The target is a bacterial DUF5678 domain-containing protein, possibly just one domain of it. Its site combines helix faces, strands and the stretch leading to the C-terminus, and the binder is a nanobody.

Target sequence: MKSVRMAKDPNHACFTKHLQKLVKTHGGKWVVIAGGSLIGVASEGELKKLTALARKRHPKDIPLIAPIPRKEDVECIL

Starting nanobody: QVQLVESGGGLVQAEGSLRLSCLVSGDLFYNAYLGWYRQAPGKQREFVARIFSEDYIRYADSVRGRFTISKDNSKKTLYLQMGSLQPEDTAVYYCRLDHLDTYWGQGTQVTVSS

Modelled complex:
């Protein structure tokens, strides 16, 4: 893939930019991003509330909803 | 709806190599854990490898160093490159996607002969 569309999607760009920090501080939780901005981080049980907030703030956008990897999910070689 | 279709299985001699593919329909491909599981006859399905991104990969101890998981975002395809295959690697291999729900493929048979 040329990957231009994925790189230019504001929500995906926001996720990529923040991923390392999110893993460090919020591993195992979920992130919701809309309008190119981080709306919040939540446990799975609170995710519906956070998604509703994202849709209210950015009603014409489809929020990005993604799990945040844990540090333990990284293959540590050195 | 998400569908996963595995391919690339077959019969291979010990010490041989095989590459499995899993074509994923849908945009959850980009925001989910993707992985491979396997089930040998008479055994429970077991974890093989999992990827979120190239920086977030995990392998079962039994395949570490021999198998490589990867994905191609442009093709929405998950791969498993299997090397140094042994008869104990014989199993049906399943593709799995983990988001809020879990999705499974139908599996592809890998048979390693001595």
């Amino acid at each position: 893939m040329k990957s231009v569309r994925m790189a230019k999607d504001p929500n995906h760009a926001c996720f990529t930019k923040h991923l390392q920090k999110l893993v460090k501080t919020h591993g195992g939780k979920w992130v919701v991003i809309a309008g190119g901005s981080l709306i919040g981080v939540a446990s799975e049980g609170e995710l519906k509330k956070l998604t509703a907030l994202a849709r209210k703030r950015h009603p014409k956008d489809i929020p990005l909803i993604a799990p945040i990897p844990r540090k333990e999910d990284v293959e540590c070689i050195l | 709806q998400v569908q996963l279709v595995e391919s690339g299985g077959g019969l291979v001699q010990a010490e041989g190599s095989l590459r499995l593919s899993c074509l994923v329909s849908g945009d959850l491909f980009y925001n989910a854990y993707l992985g491979w599981y396997r089930q040998a006859p008479g055994k429970q399905r077991e974890f093989v490898a999992r990827i979120f991104s190239e920086d977030y990969i995990r392998y079962a101890d039994s395949v570490r160093g021999r198998f490589t998981i990867s994905k191609d975002n442009s093709k929405k395809t998950l791969y498993l490159q299997m090397g140094s295959l042994q008869p104990e690697d014989t199993a049906v291999y399943y593709c799995r996607l983990d988001h809020l729900d879990t999705y499974w493929g139908q599996g592809t048979q890998v048979t390693v002969s001595s």

Residues are numbered sequentially along each chain, not by an antibody scheme. All structures and binding changes here are computed predictions, not observations. Each mutant is made from, and compared with, the best design so far, called the reference.

If the binder takes on the edit phenylalanine 52 to leucine, its engagement with the target will likely be severely impaired. In the reference, this CDR2 ring rests against the target's Phe15, Pro67 and Pro69. The mutant has no reliable pose, but a plausible reading is that leucine lacks the broad, flat face that suits an aromatic ring and two prolines. Phe52 stays.

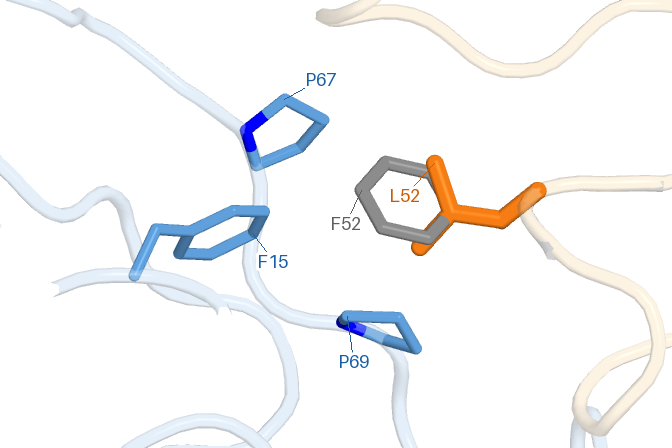
Phenylalanine 52 to leucine, overlaid on the reference pose, with the old side chain gray, the new one orange and target Phe15, Pro67 and Pro69 blue. These views use one predicted model apiece and draw its polar contacts as dashes; the discussion ignores those that don't recur across predictions.

Predicted binding after arginine 50 to lysine is far worse than that of the reference. Arg50, in CDR2, forms a salt bridge with the target's Asp73. Lysine keeps the charge, yet the mutant cannot be placed with confidence, suggesting that arginine's reach and multiple hydrogen bond donors matter too. The edit is dropped.

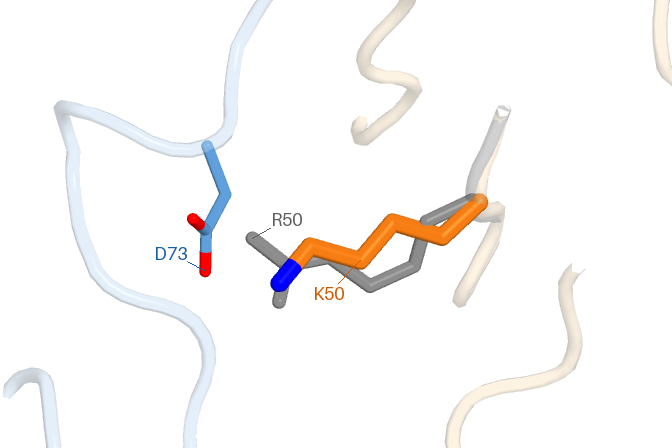
Arginine 50 to lysine, overlaid on the reference pose, with target Asp73.

The sequence containing tyrosine 33 to leucine is predicted to bind more loosely. This CDR1 tyrosine covers the target's Pro67 and Pro69 and hydrogen bonds to Asp73. Leucine has neither ring nor hydroxyl, though with its pose uncertain, the cost cannot be assigned to either. The reference stands.

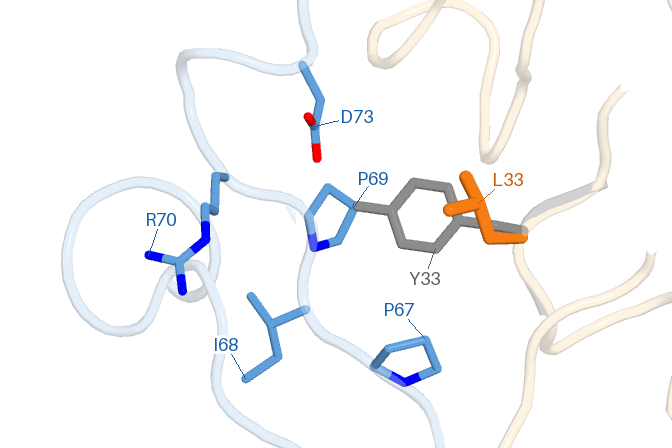
Tyrosine 33 to leucine, overlaid on the reference pose, near target Pro67, Pro69 and Asp73.

In the tyrosine 33 to isoleucine mutant, the modelled interaction is weakened. Isoleucine also gives up the hydrogen bond to the target's Asp73, and again no dependable pose emerges. On this background, neither aliphatic side chain stands in for tyrosine, which stays.

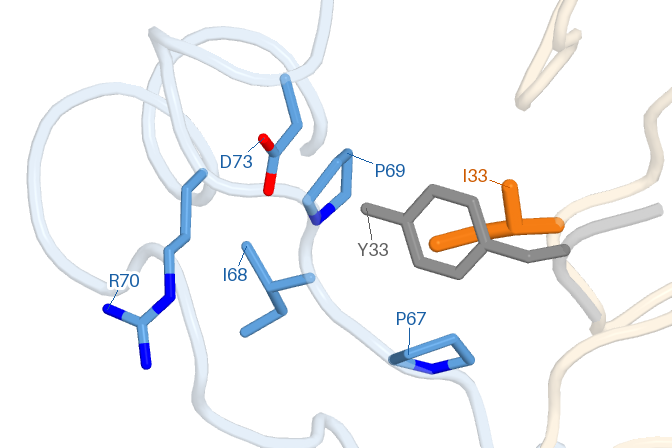
Tyrosine 33 to isoleucine, near target Pro67, Pro69 and Asp73.

If we introduce asparagine 31 to tyrosine, we can expect tighter binding. The CDR1 asparagine only grazes the target from Leu64 to Pro67. Tyrosine lies against the target's His12, Phe15 and Leu64 and hydrogen bonds to His12, apparently filling a mostly nonpolar space with a polar edge. Although binder Tyr56 loses touch with target Leu19, this mutant becomes the reference.

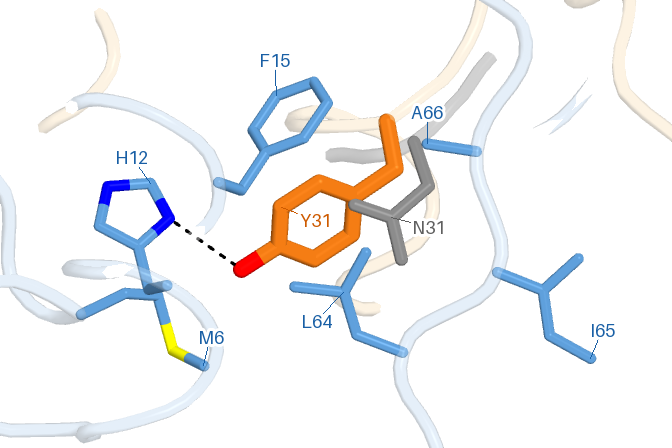
Asparagine 31 to tyrosine, with target His12, Phe15 and Leu64.

Computed affinity after tyrosine 33 to isoleucine, now alongside Tyr31, stands far below that of the reference. Here Tyr33 touches the target's Pro67 and Pro69 without bonding to Asp73, so losing that bond cannot be the whole explanation. The mutant has no trustworthy pose and is set aside.

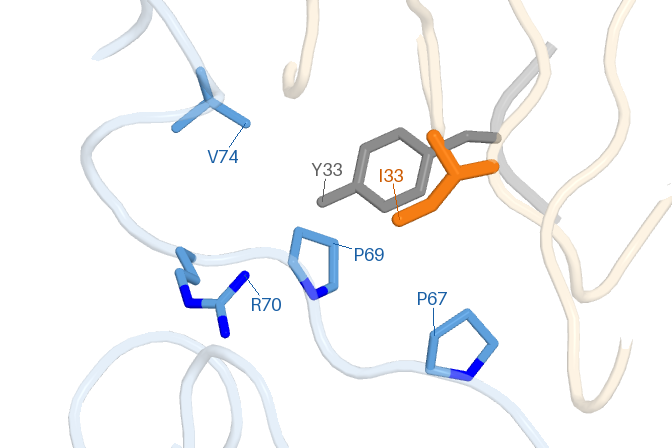
Tyrosine 33 to isoleucine, near target Pro67, Pro69 and Val74.

If the binder takes on histidine 99 to leucine, its engagement will likely be greatly impaired. His99, in CDR3, sits against the target's Trp30 and Ile65 and hydrogen bonds to the Ile65 backbone. Leucine's side chain cannot make that bond, which may be why the mutant finds no convincing placement. His99 is retained.

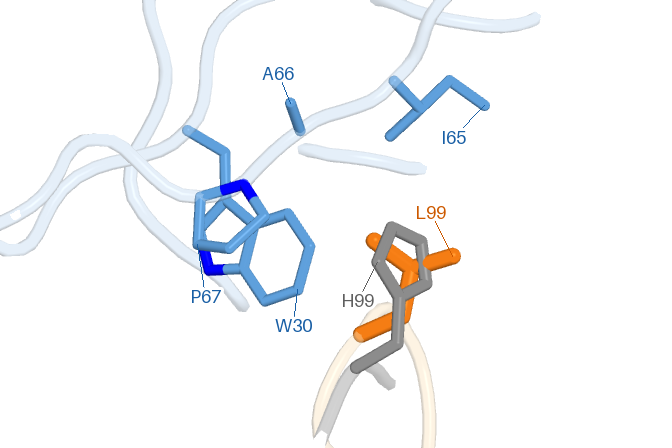
Histidine 99 to leucine, with target Trp30 and Ile65.

Predicted binding after aspartate 55 to isoleucine is better than that of the reference. The CDR2 aspartate hydrogen bonds to the target's Gln20, whereas isoleucine merely brushes Glu75 and Cys76. Binder Tyr56 also regains target Leu19. The sparse new contacts explain little, but removing a negative charge near an acidic, otherwise largely hydrophobic tail may help. This is the new reference.

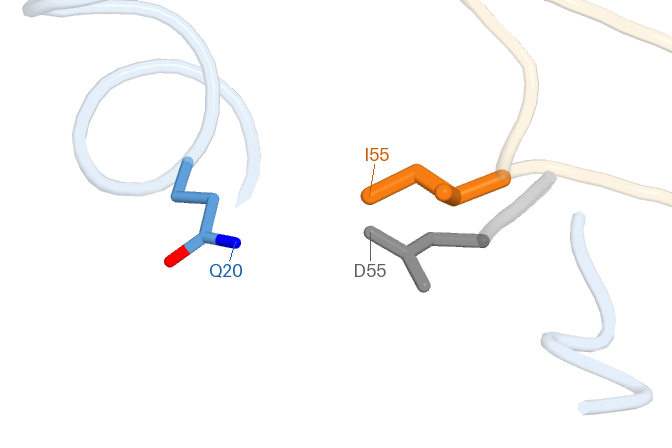
Aspartate 55 to isoleucine, with target Gln20.

The sequence containing isoleucine 55 to tryptophan is expected to bind much more loosely. Isoleucine's light contact with the target's Glu75 and Cys76 might suggest spare room, but the tryptophan mutant yields no credible pose. The large, rigid ring system may not fit, and Ile55 remains.

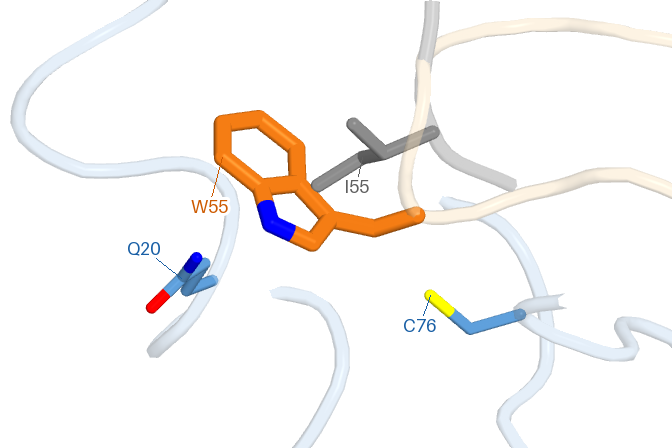
Isoleucine 55 to tryptophan, overlaid on the reference pose, near target Gln20 and Cys76.

In the tyrosine 33 to isoleucine mutant, now made with both Tyr31 and Ile55 present, the modelled interaction is strengthened. Isoleucine keeps tyrosine's contacts with the target's Pro67 and Pro69. Elsewhere, binder Arg50 gains target Val74 and binder Ile55 gains Leu19 and Gln20, while binder Leu100 leaves target Leu47.

Only Ile55 distinguishes this background from the previous attempt at the same edit. Perhaps the smaller residue at 33 lets CDR2 settle closer, which pays off once position 55 is hydrophobic. The mutant takes over as the reference.

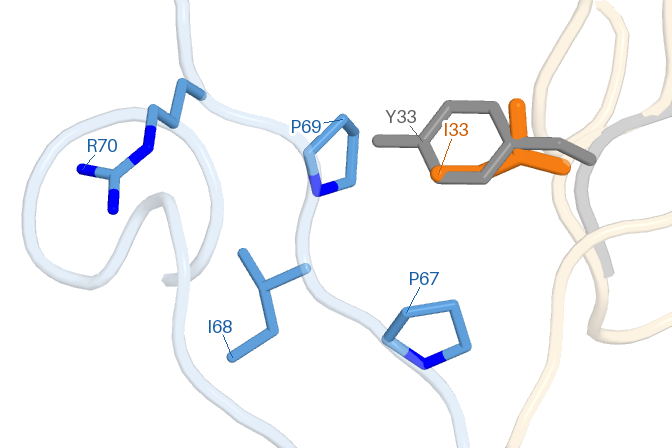
Tyrosine 33 to isoleucine, with target Pro67, Ile68 and Pro69.

If we introduce glutamate 54 to serine, we can expect looser binding. Both residues at this CDR2 position only skim the target's Ile77, so direct contacts do not explain the decline. Neighbouring Ile55 loses its hold on target Leu19, hinting at a shift in the loop. Glu54 stays.

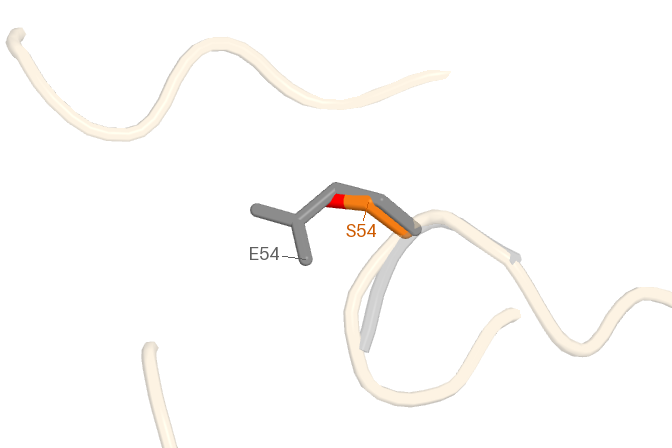
Glutamate 54 to serine, with no target residue near enough to draw.

Computed affinity after serine 53 to glycine stands below that of the reference. The CDR2 serine lightly touches the target's Phe15 and Leu19, and glycine only Leu19. Binder Ile55 trades target Leu19 and Gln20 for Cys76 and Ile77. Glycine's flexibility may let the loop drift from the helix toward the tail. The edit is not kept.

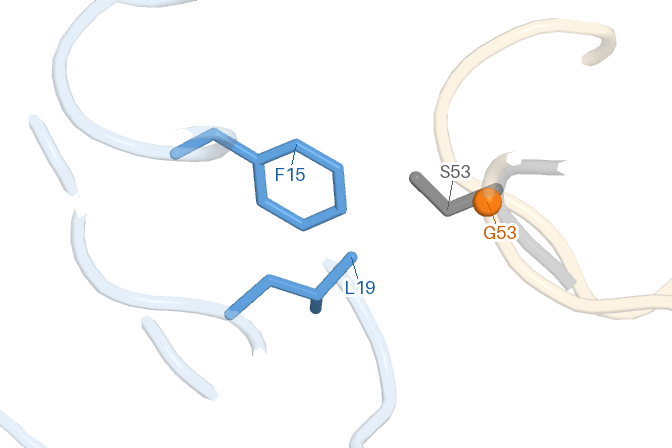
Serine 53 to glycine, with target Phe15 and Leu19.

If the binder takes on leucine 28 to serine, its engagement will likely be enhanced. Neither side chain at this CDR1 position has a lasting target contact, so the effect is presumably indirect, perhaps through loop shape. Binder Tyr31 gains target Ala66, Ser53 gains target Leu19, and the His99 backbone hydrogen bonds to target Trp30. These apparently outweigh the lost packing of binder His99 and Leu100 on Trp30, and of Ile55 on target Gln20. Ser28 joins the reference.

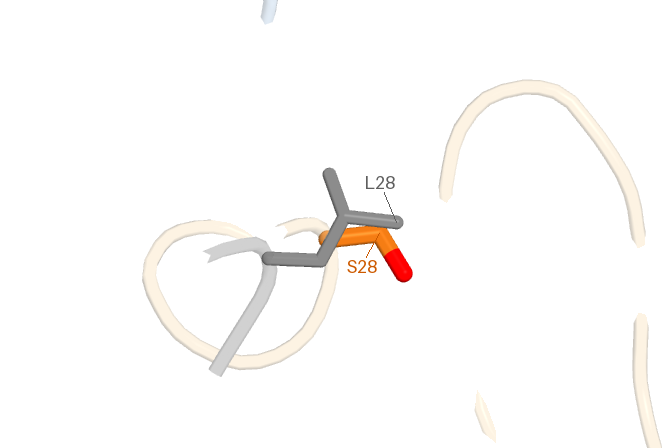
Leucine 28 to serine, with no target residue near enough to draw.

Predicted binding after tyrosine 56 to phenylalanine is on par with that of the reference. Either CDR2 ring nestles among the target's Leu19, Gln20, Val23, Val74 and Cys76, suggesting that the hydroxyl adds little. Binder Phe52 picks up target Val23 without a clear benefit, and Tyr56 stays.

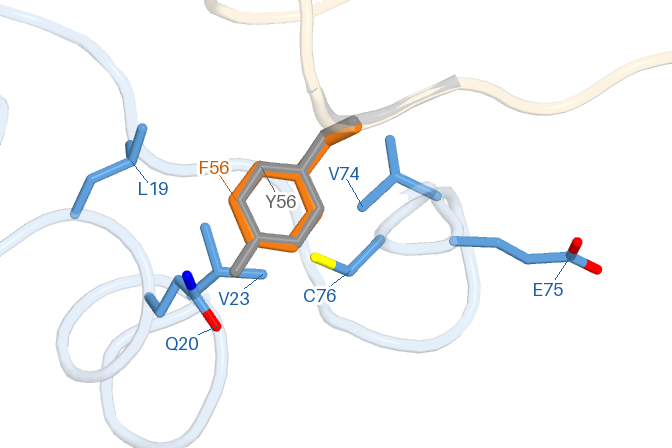
Tyrosine 56 to phenylalanine, among target Leu19, Gln20, Val23, Val74 and Cys76.

The sequence containing isoleucine 55 to phenylalanine is predicted to bind far more loosely. By now Ile55 contacts the target's Leu19 and Leu78 and pairs backbone to backbone with Ile77. Phenylalanine keeps only the backbone bond. Binder Ser53 also loses target Phe15 and Leu19, and Tyr56 loses Gln20. New contacts from binder Tyr30 to target His12 and from Leu100 to target Trp30 do not compensate. As with tryptophan, an aromatic ring seems too bulky here, so Ile55 is kept.

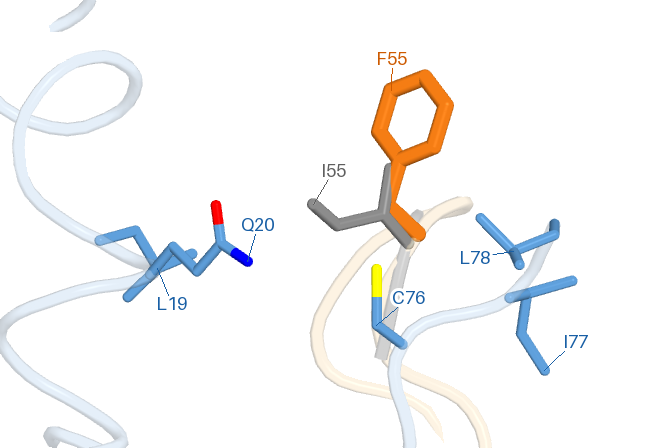
Isoleucine 55 to phenylalanine, near target Leu19, Ile77 and Leu78.

In the arginine 50 to glutamine mutant, the modelled interaction is sharply weakened. Arg50 now hydrogen bonds to the backbone of target Asp73 and leans on Val74. Glutamine is shorter and neutral, and its mutant has no well-defined pose. Together with the lysine result, this points to a need for arginine's long, guanidinium-tipped side chain. The reference is unchanged.

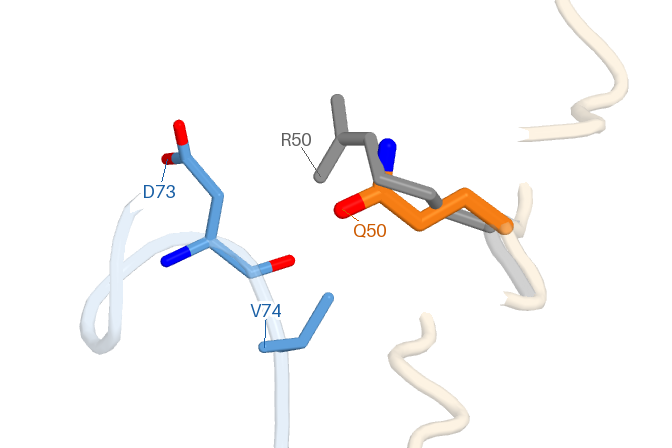
Arginine 50 to glutamine, overlaid on the reference pose, with target Asp73 and Val74.

If we introduce tyrosine 31 to valine, we can expect looser binding. Valine retains the target's Phe15, Leu64 and Ala66 but loses Met6 and the hydrogen bond to His12. Binder Arg50 loses target Val74, and His99 loses Pro67 and its bond to Trp30, though binder Leu100 regains Trp30. Like asparagine, valine seems too short to span this patch, and Tyr31 stays.

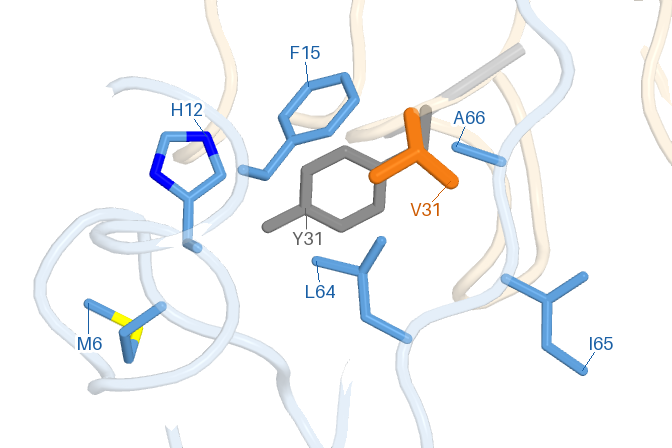
Tyrosine 31 to valine, with target Met6, His12, Phe15 and Leu64.

The best design overall carries four edits: leucine 28 to serine, asparagine 31 to tyrosine, tyrosine 33 to isoleucine and aspartate 55 to isoleucine. It is predicted to bind far better than the starting nanobody, with a confidently modelled interface.

Final nanobody: QVQLVESGGGLVQAEGSLRLSCLVSGDSFYYAILGWYRQAPGKQREFVARIFSEIYIRYADSVRGRFTISKDNSKKTLYLQMGSLQPEDTAVYYCRLDHLDTYWGQGTQVTVSS

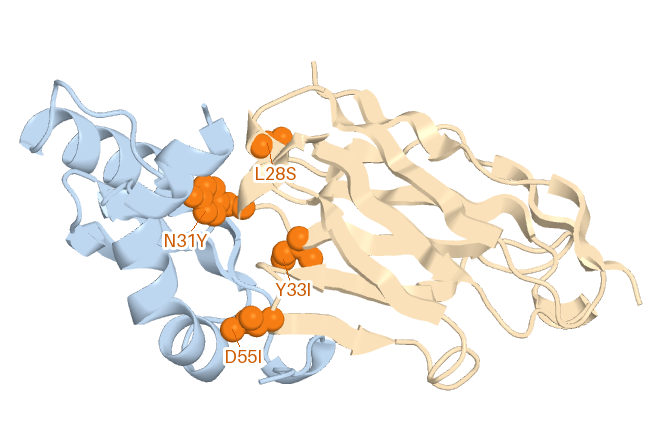
The final complex, with the target pale blue, the binder pale orange and the side chains that differ from the start as orange spheres.

For this target, the predictions favor close nonpolar packing supported by hydrogen bonds, many of them to the target's backbone. Aromatic residues carry the core: binder Tyr31 spans target Met6, His12, Phe15 and Leu64, Phe52 covers target Phe15, Leu19 and the two prolines, and either tyrosine or phenylalanine at binder position 56 fits between target Val23 and Val74. Binder Arg50 holds the backbone of target Asp73 and His99 that of Ile65, while the backbones of binder Ile55 and Ile57 pair with the target's tail.

Isoleucine is the preferred binder residue at 55, and at 33 it is favored only with Ile55 in place. Ser28, Ser53 and Glu54 appear to help largely by shaping the binder's loops. The predictions argue against aspartate or aromatic bulk at 55, short side chains at 31, glycine at 53, leucine at 52 or 99, and lysine or glutamine at 50.